Researcher: The target is an ArnR1-like winged helix-turn-helix domain-containing protein from Spirosoma, possibly one domain of it: MIITFAQYSILMATQRCATFSQVEQQTSFDRMMIDYYIMGLLNIGLLKASDENANETTCYELTDLGENYIDDYERANPDLIIKRFVS

The starting design is a 92-residue minibinder: SKVEELVEEIDRKIEESIKLAEEIKELSGSSDTKDQVDAQAEETEEFVEAVLALPLSDEERIKIFKQVSALLQALIDQLKRRLEKLEREAAQ

Structure prediction before any mutation:
Amino acid sequence: MIITFAQYSILMATQRCATFSQVEQQTSFDRMMIDYYIMGLLNIGLLKASDENANETTCYELTDLGENYIDDYERANPDLIIKRFVS
Amino acid sequence: SKVEELVEEIDRKIEESIKLAEEIKELSGSSDTKDQVDAQAEETEEFVEAVLALPLSDEERIKIFKQVSALLQALIDQLKRRLEKLEREAAQ
């Protein structure tokens, strides 16, 4: 299984634990797109939710599998990489 | 309608991305880009169908589909740059 350009964009926004609003800000995707992609990525185990329950905003972060899939994507698609700077 | 125009624009961008990925496969000998683009095309078609099935206003659909079109355009622009690089290398 390979990840898509849209999935890769979401995964890159969650390299650190990121809330939904942070993913929205970093990708500039619409909220429905983000919800759709995050649900799919949770289902296949590339993201996990760090839900703290009672209080708080759910934060999403990469699993080890998600990090491996990012690495594989970048090796296979060297010209389709999103460049990152320290935020 | 504007929604129908955006869906047609999305379909046309999907077709363009597939064509570019096929050209990249022919010049590079690798199917990696084609496989990624085919997966993105299928996911995008499923997403568009899911959005059309939701009880959303036309304004809400337009906002979503503009972002889908922009994502596909970003992908197309990257594919074009890769194809130009491959063509330049082949001419040398």

Where do they meet?

Modeller: Mainly along binder helices 2 and 3. They cover the target's N-terminal segment around T4 and F5, a patch from F29 to Y37, and an edge from Y73 to L80. All structures and binding verdicts here are computed, not measured. Each design is compared with its parent, the best design so far.

Researcher: Is D32→W + E43→S + I64→K deleterious to binding?

Modeller: Yes, severely so in the prediction. In the parent, D32 touches target A76, E43 hydrogen-bonds to target T4 and Y37, and I64 rests against target D30 and M32. Serine is probably too short to keep those bonds, but the variant cannot be placed reliably, and no single substitution can be blamed.

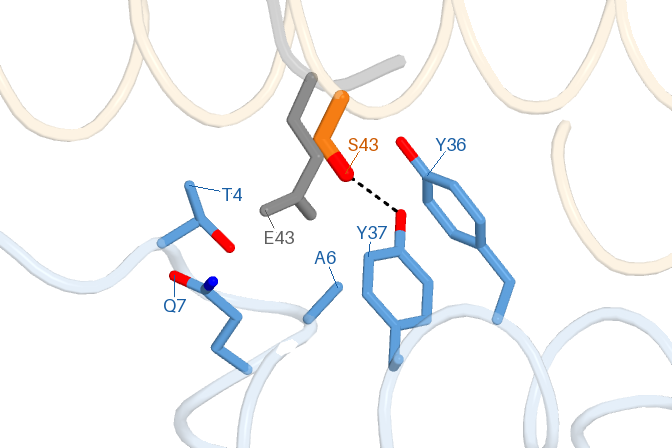
E43→S, with the old side chain gray, the new one orange, and target T4, A6, Q7, Y36 and Y37 blue. Here and below, any dashes link polar atoms that lie close in one sampled model; the text goes by what most predictions agree on, which may be fewer bonds.

Researcher: Does A50→I + I64→V + V68→M improve binding, or is it a liability?

Modeller: It improves predicted binding, and this becomes the parent. Binder I50 reaches target Y36, where alanine has no steady contact. Binder V64 keeps target D30 and trades M32 for M33, which binder 68 touches before and after. Binder Q36 also gains a hydrogen bond to target Y73. A better nonpolar fit is plausible, though the credit belongs to the set.

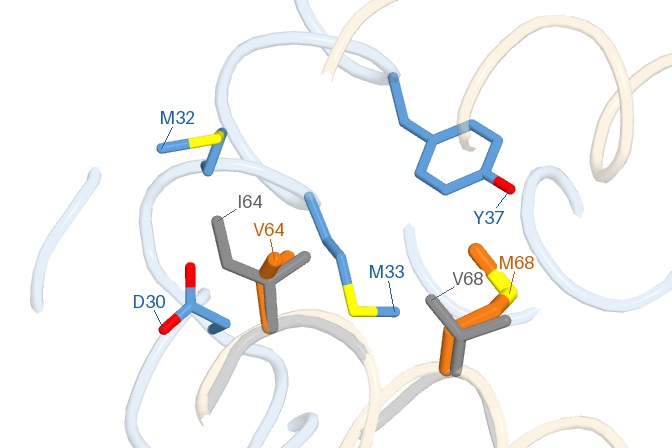
I64→V + V68→M beside target D30, M32, M33 and Y37.

Researcher: Would Q40→I help or hurt the interaction?

Modeller: It is predicted to hurt greatly, leaving no dependable binding geometry. The parent's Q40 lies against target T4 and hydrogen-bonds to the backbone of F5 and A6. Isoleucine cannot satisfy backbone polar groups, which likely explains the loss.

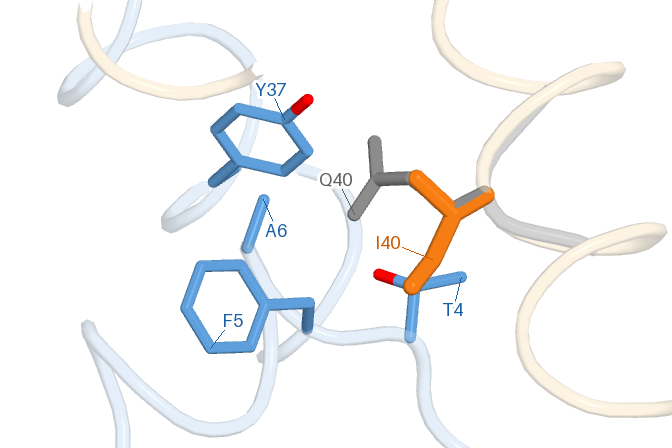
Q40→I laid onto the parent's pose, with target T4, F5, A6 and Y37.

Researcher: Is binding lost with A74→M?

Modeller: Yes, predicted binding declines. Both side chains touch target F5, while binder V64 shifts from target M33 to M32. These contacts offer no clear explanation.

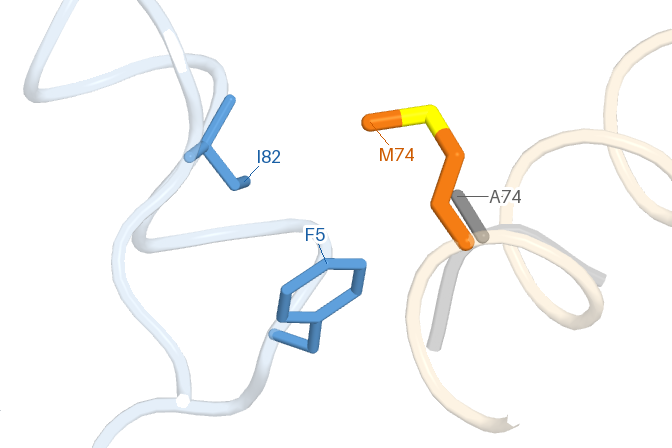
A74→M beside target F5 and I82.

Researcher: Is T33→M deleterious?

Modeller: Yes, it is modelled as deleterious. Binder T33 hydrogen-bonds to target N77, which methionine only grazes. Binder Q36 also loses its bond to target Y73, and binder L79 its contact with target L80. A small polar residue may fit this edge better.

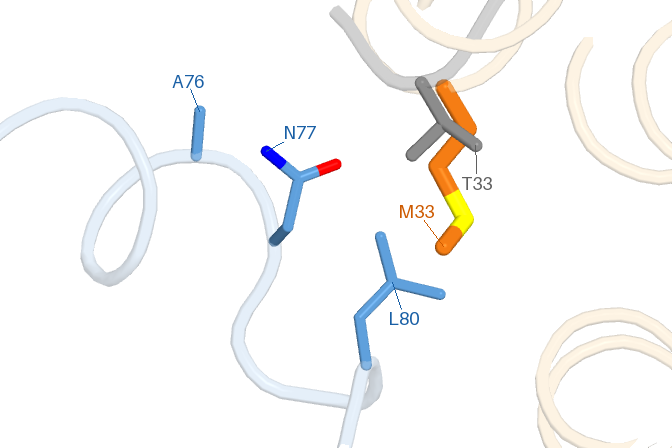
T33→M beside target A76, N77 and L80.

Researcher: Is D35→M + Q67→L + R82→T an improvement or a liability?

Modeller: A predicted liability. Binder positions 35 and 67 still touch target I2 and D30 respectively, but threonine cannot replace the salt bridge from binder R82 to target D79. Hydrogen bonds to target N77 and Y73 also disappear. The lost charge pair may contribute, but it is not isolated.

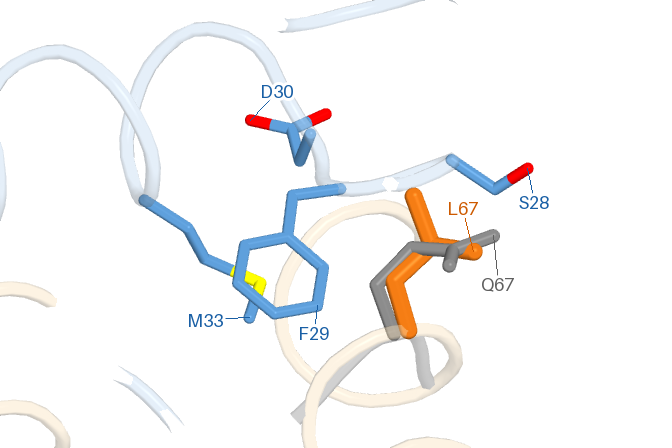
Q67→L beside target S28, F29, D30 and M33.

Researcher: Would Q36→F + L71→G + L75→F help or hurt?

Modeller: Hurt badly, by prediction, and the binder's placement becomes uncertain. In the parent, all three residues touch target F5, with L71 also covering target A6 and F29. Glycine removes a side chain and tends to destabilize helices, while the added rings could crowd the site. Any of these might matter.

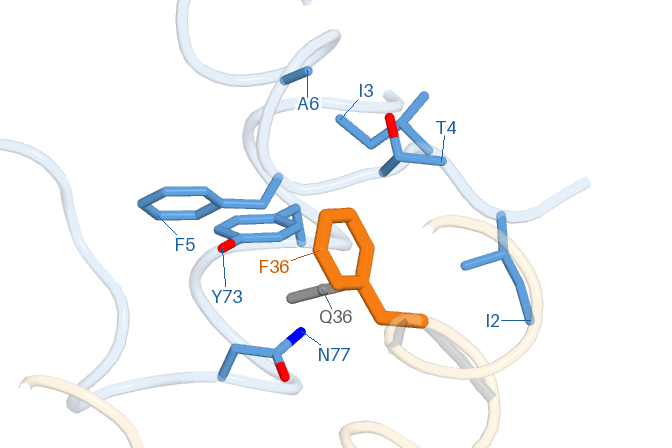
Q36→F laid onto the parent's pose, near target T4, F5, Y73 and N77.

Researcher: Is binding lost with E43→I?

Modeller: Yes, computed binding falls steeply, with no trustworthy arrangement of the complex. Binder E43 hydrogen-bonds to target T4 and Y37, both hydroxyl-bearing residues. Isoleucine offers them no acceptor, so this single substitution suggests the polar link is important.

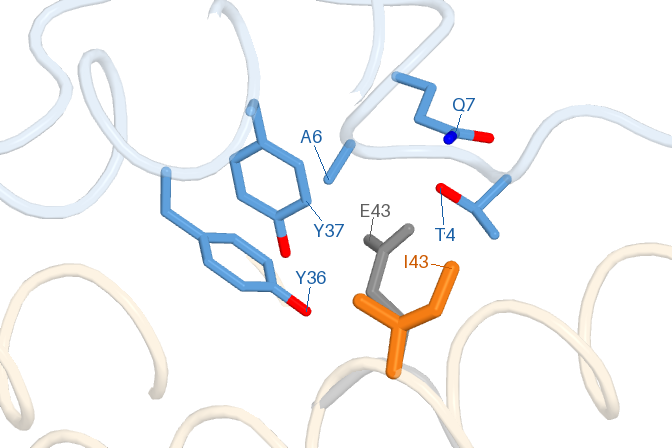
E43→I laid onto the parent's pose, near target T4, Y36 and Y37.

Researcher: Is Q67→L alone deleterious?

Modeller: Yes, strongly in the prediction. Binder Q67 lies against target D30, and the leucine variant has no reliable placement. A nonpolar group may suit that charged neighbour poorly. The contacts don't explain why the earlier design containing Q67→L suffers less.

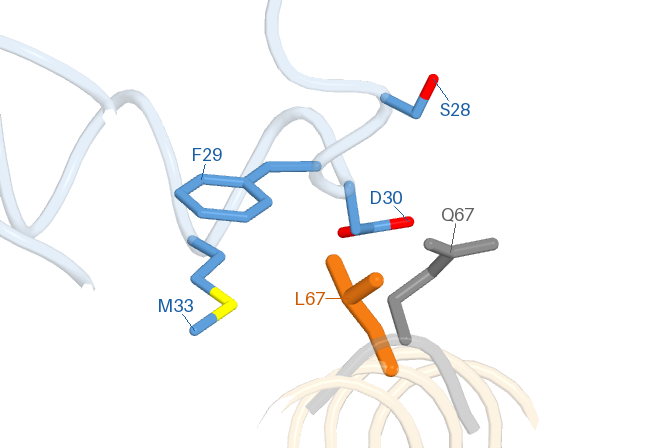
Q67→L with target S28, F29, D30 and M33.

Researcher: Does D32→R + Q36→L + Q78→V improve binding, or is it a liability?

Modeller: It's a computed liability. Binder 32 still touches target A76. Binder L36 keeps target Y73, without the hydrogen bond, and loses T4 and F5. Binder V78 keeps target L80 but loses F5, as does binder A74. Thinner coverage of target F5 is one plausible cause among several shifts.

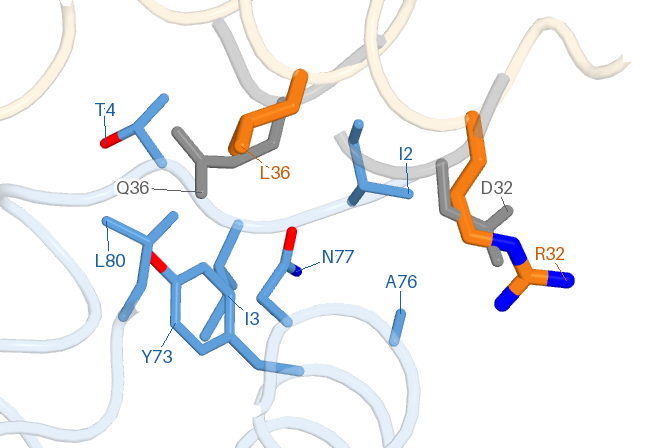
Q36→L + D32→R near target T4, Y73, A76 and N77.

Researcher: Would V64→Y help or hurt?

Modeller: It is expected to hurt considerably. Binder V64 sits against target D30 and M33, where a tyrosine ring may be too large. The variant's position is too uncertain to confirm that.

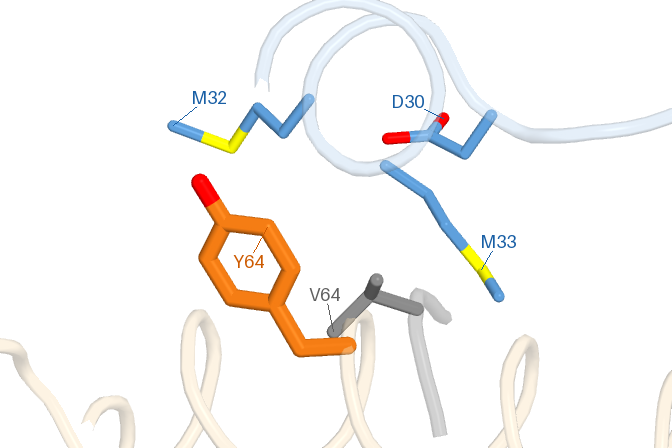
V64→Y beside target D30, M32 and M33.

Researcher: Is binding lost with V64→N?

Modeller: Yes, modelled binding declines. Asparagine gains a hydrogen bond to target D30 and touches target M32 instead of M33. Elsewhere, binder F47 loses target M32 and binder T33 its bond to target N77, though other contacts form. The new bond may not repay the cost of taking an amide out of water beside methionines.

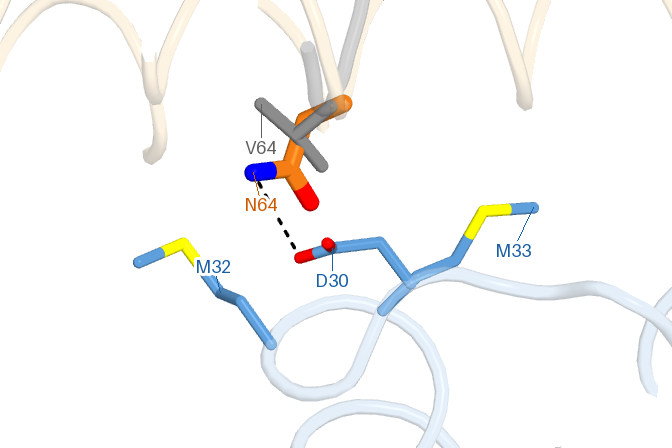
V64→N beside target D30, M32 and M33.

Researcher: Is Q67→S deleterious?

Modeller: No, it is predicted to be advantageous, and it is carried forward. Glutamine simply rests against target D30, whereas serine also hydrogen-bonds to its backbone and touches target F29. The short hydroxyl side chain seems to fit this loop closely enough to outweigh lost hydrogen bonds to target N77 and Y73. Binder V64 now contacts target M32.

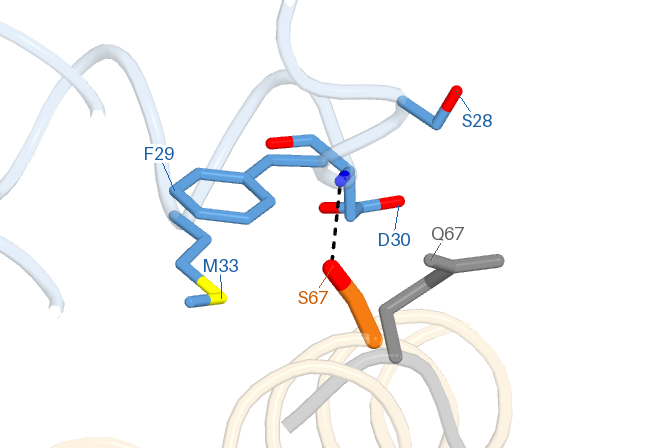
Q67→S beside target S28, F29, D30 and M33.

Researcher: Is T33→E + V64→D + L79→M an improvement or a liability?

Modeller: A liability, as modelled. Binder D64 keeps target M32 but brings a negative charge close to target D30. Binder 79 loses its steady contact with target L80, and binder 33 only skims the target either way. Charge repulsion is a reasonable suspect, though not separable from the rest.

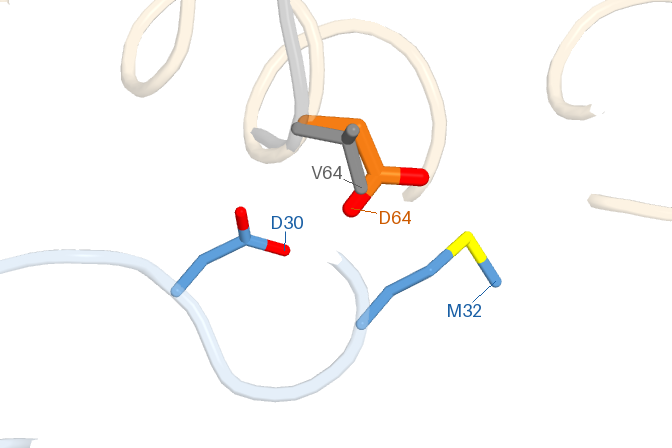
V64→D beside target D30 and M32.

Researcher: Would L75→W help or hurt?

Modeller: Neither, really: predicted binding is about the same, so the parent stays. Both residues contact target F5. Binder K63 gains a salt bridge to target D30 and binder R82 a hydrogen bond to target N77, while contacts with target A76, F29 and L80 are lost. These changes may cancel.

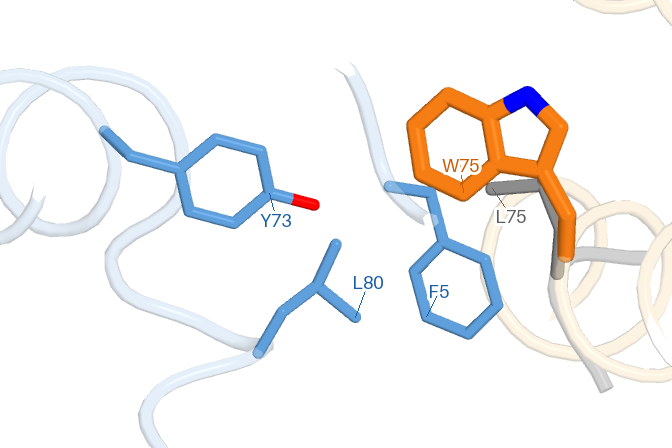
L75→W beside target F5, Y73 and L80.

Researcher: Is binding lost with A39→K + E43→N + V64→H?

Modeller: Yes, predicted binding drops sharply. Binder 39 moves from target I2 to T4, and binder H64 adds a hydrogen bond to target D30. Binder N43 lacks glutamate's bonds to target T4 and Y37, and binder Q40 loses its bond to the target F5 backbone. New hydrogen bonds elsewhere apparently don't compensate. This agrees with E43→I, although three residues change here.

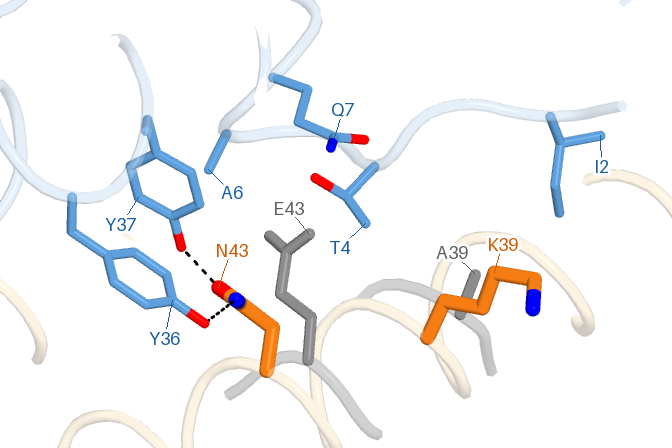
E43→N + A39→K near target I2, T4, Y36 and Y37.

Researcher: Is Q36→M deleterious?

Modeller: No, it is computed to be advantageous, and it is kept. In this parent, Q36 touches target F5 and Y73 without a hydrogen bond. Methionine retains both and adds target T4. Binder T33 regains its bond to target N77, and binder R82 bonds to the target P78 backbone. A flexible, unbranched side chain may fit here better than leucine or phenylalanine, though those appear only alongside other substitutions.

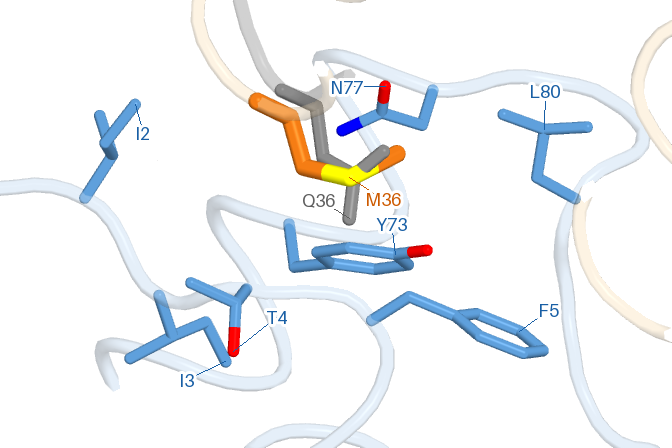
Q36→M near target T4, F5, Y73 and N77.

Researcher: Which design is best overall?

Modeller: The one carrying Q36→M + A50→I + I64→V + Q67→S + V68→M, predicted to bind far better than the start, with a confidently modelled interface: SKVEELVEEIDRKIEESIKLAEEIKELSGSSDTKDMVDAQAEETEEFVEIVLALPLSDEERIKVFKSMSALLQALIDQLKRRLEKLEREAAQ

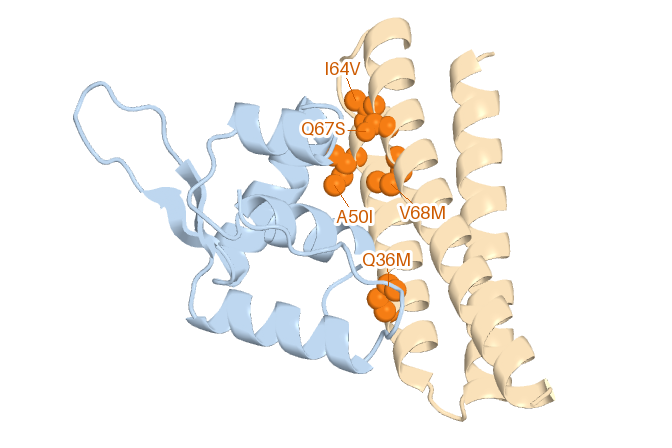
The whole final complex, with the target pale blue, the binder pale orange, and side chains that differ from the start as orange spheres.

Researcher: What does this target want from a binder?

Modeller: The predictions favor a polar core, with binder Q40 bonding to target T4 and the F5 and A6 backbone, and binder E43 to target T4 and Y37. Around it, binder M36, L71, A74, L75 and Q78 enclose target F5, while nonpolar binder F47, I50, V64 and M68 cover target M32, M33 and Y36. At the edges, they favor binder S67 against the target D30 backbone and binder T33 by target N77. The best design also pairs positive binder R82 and K85 with target D79.

On the binder, they disfavor replacing Q40 or E43 with a nonpolar residue, methionine at 33 or 74, leucine at 67, and tyrosine or asparagine at 64. Charge at 64 also looks unfavorable, though only from combined substitutions. Tryptophan at 75 is tolerated without predicted gain.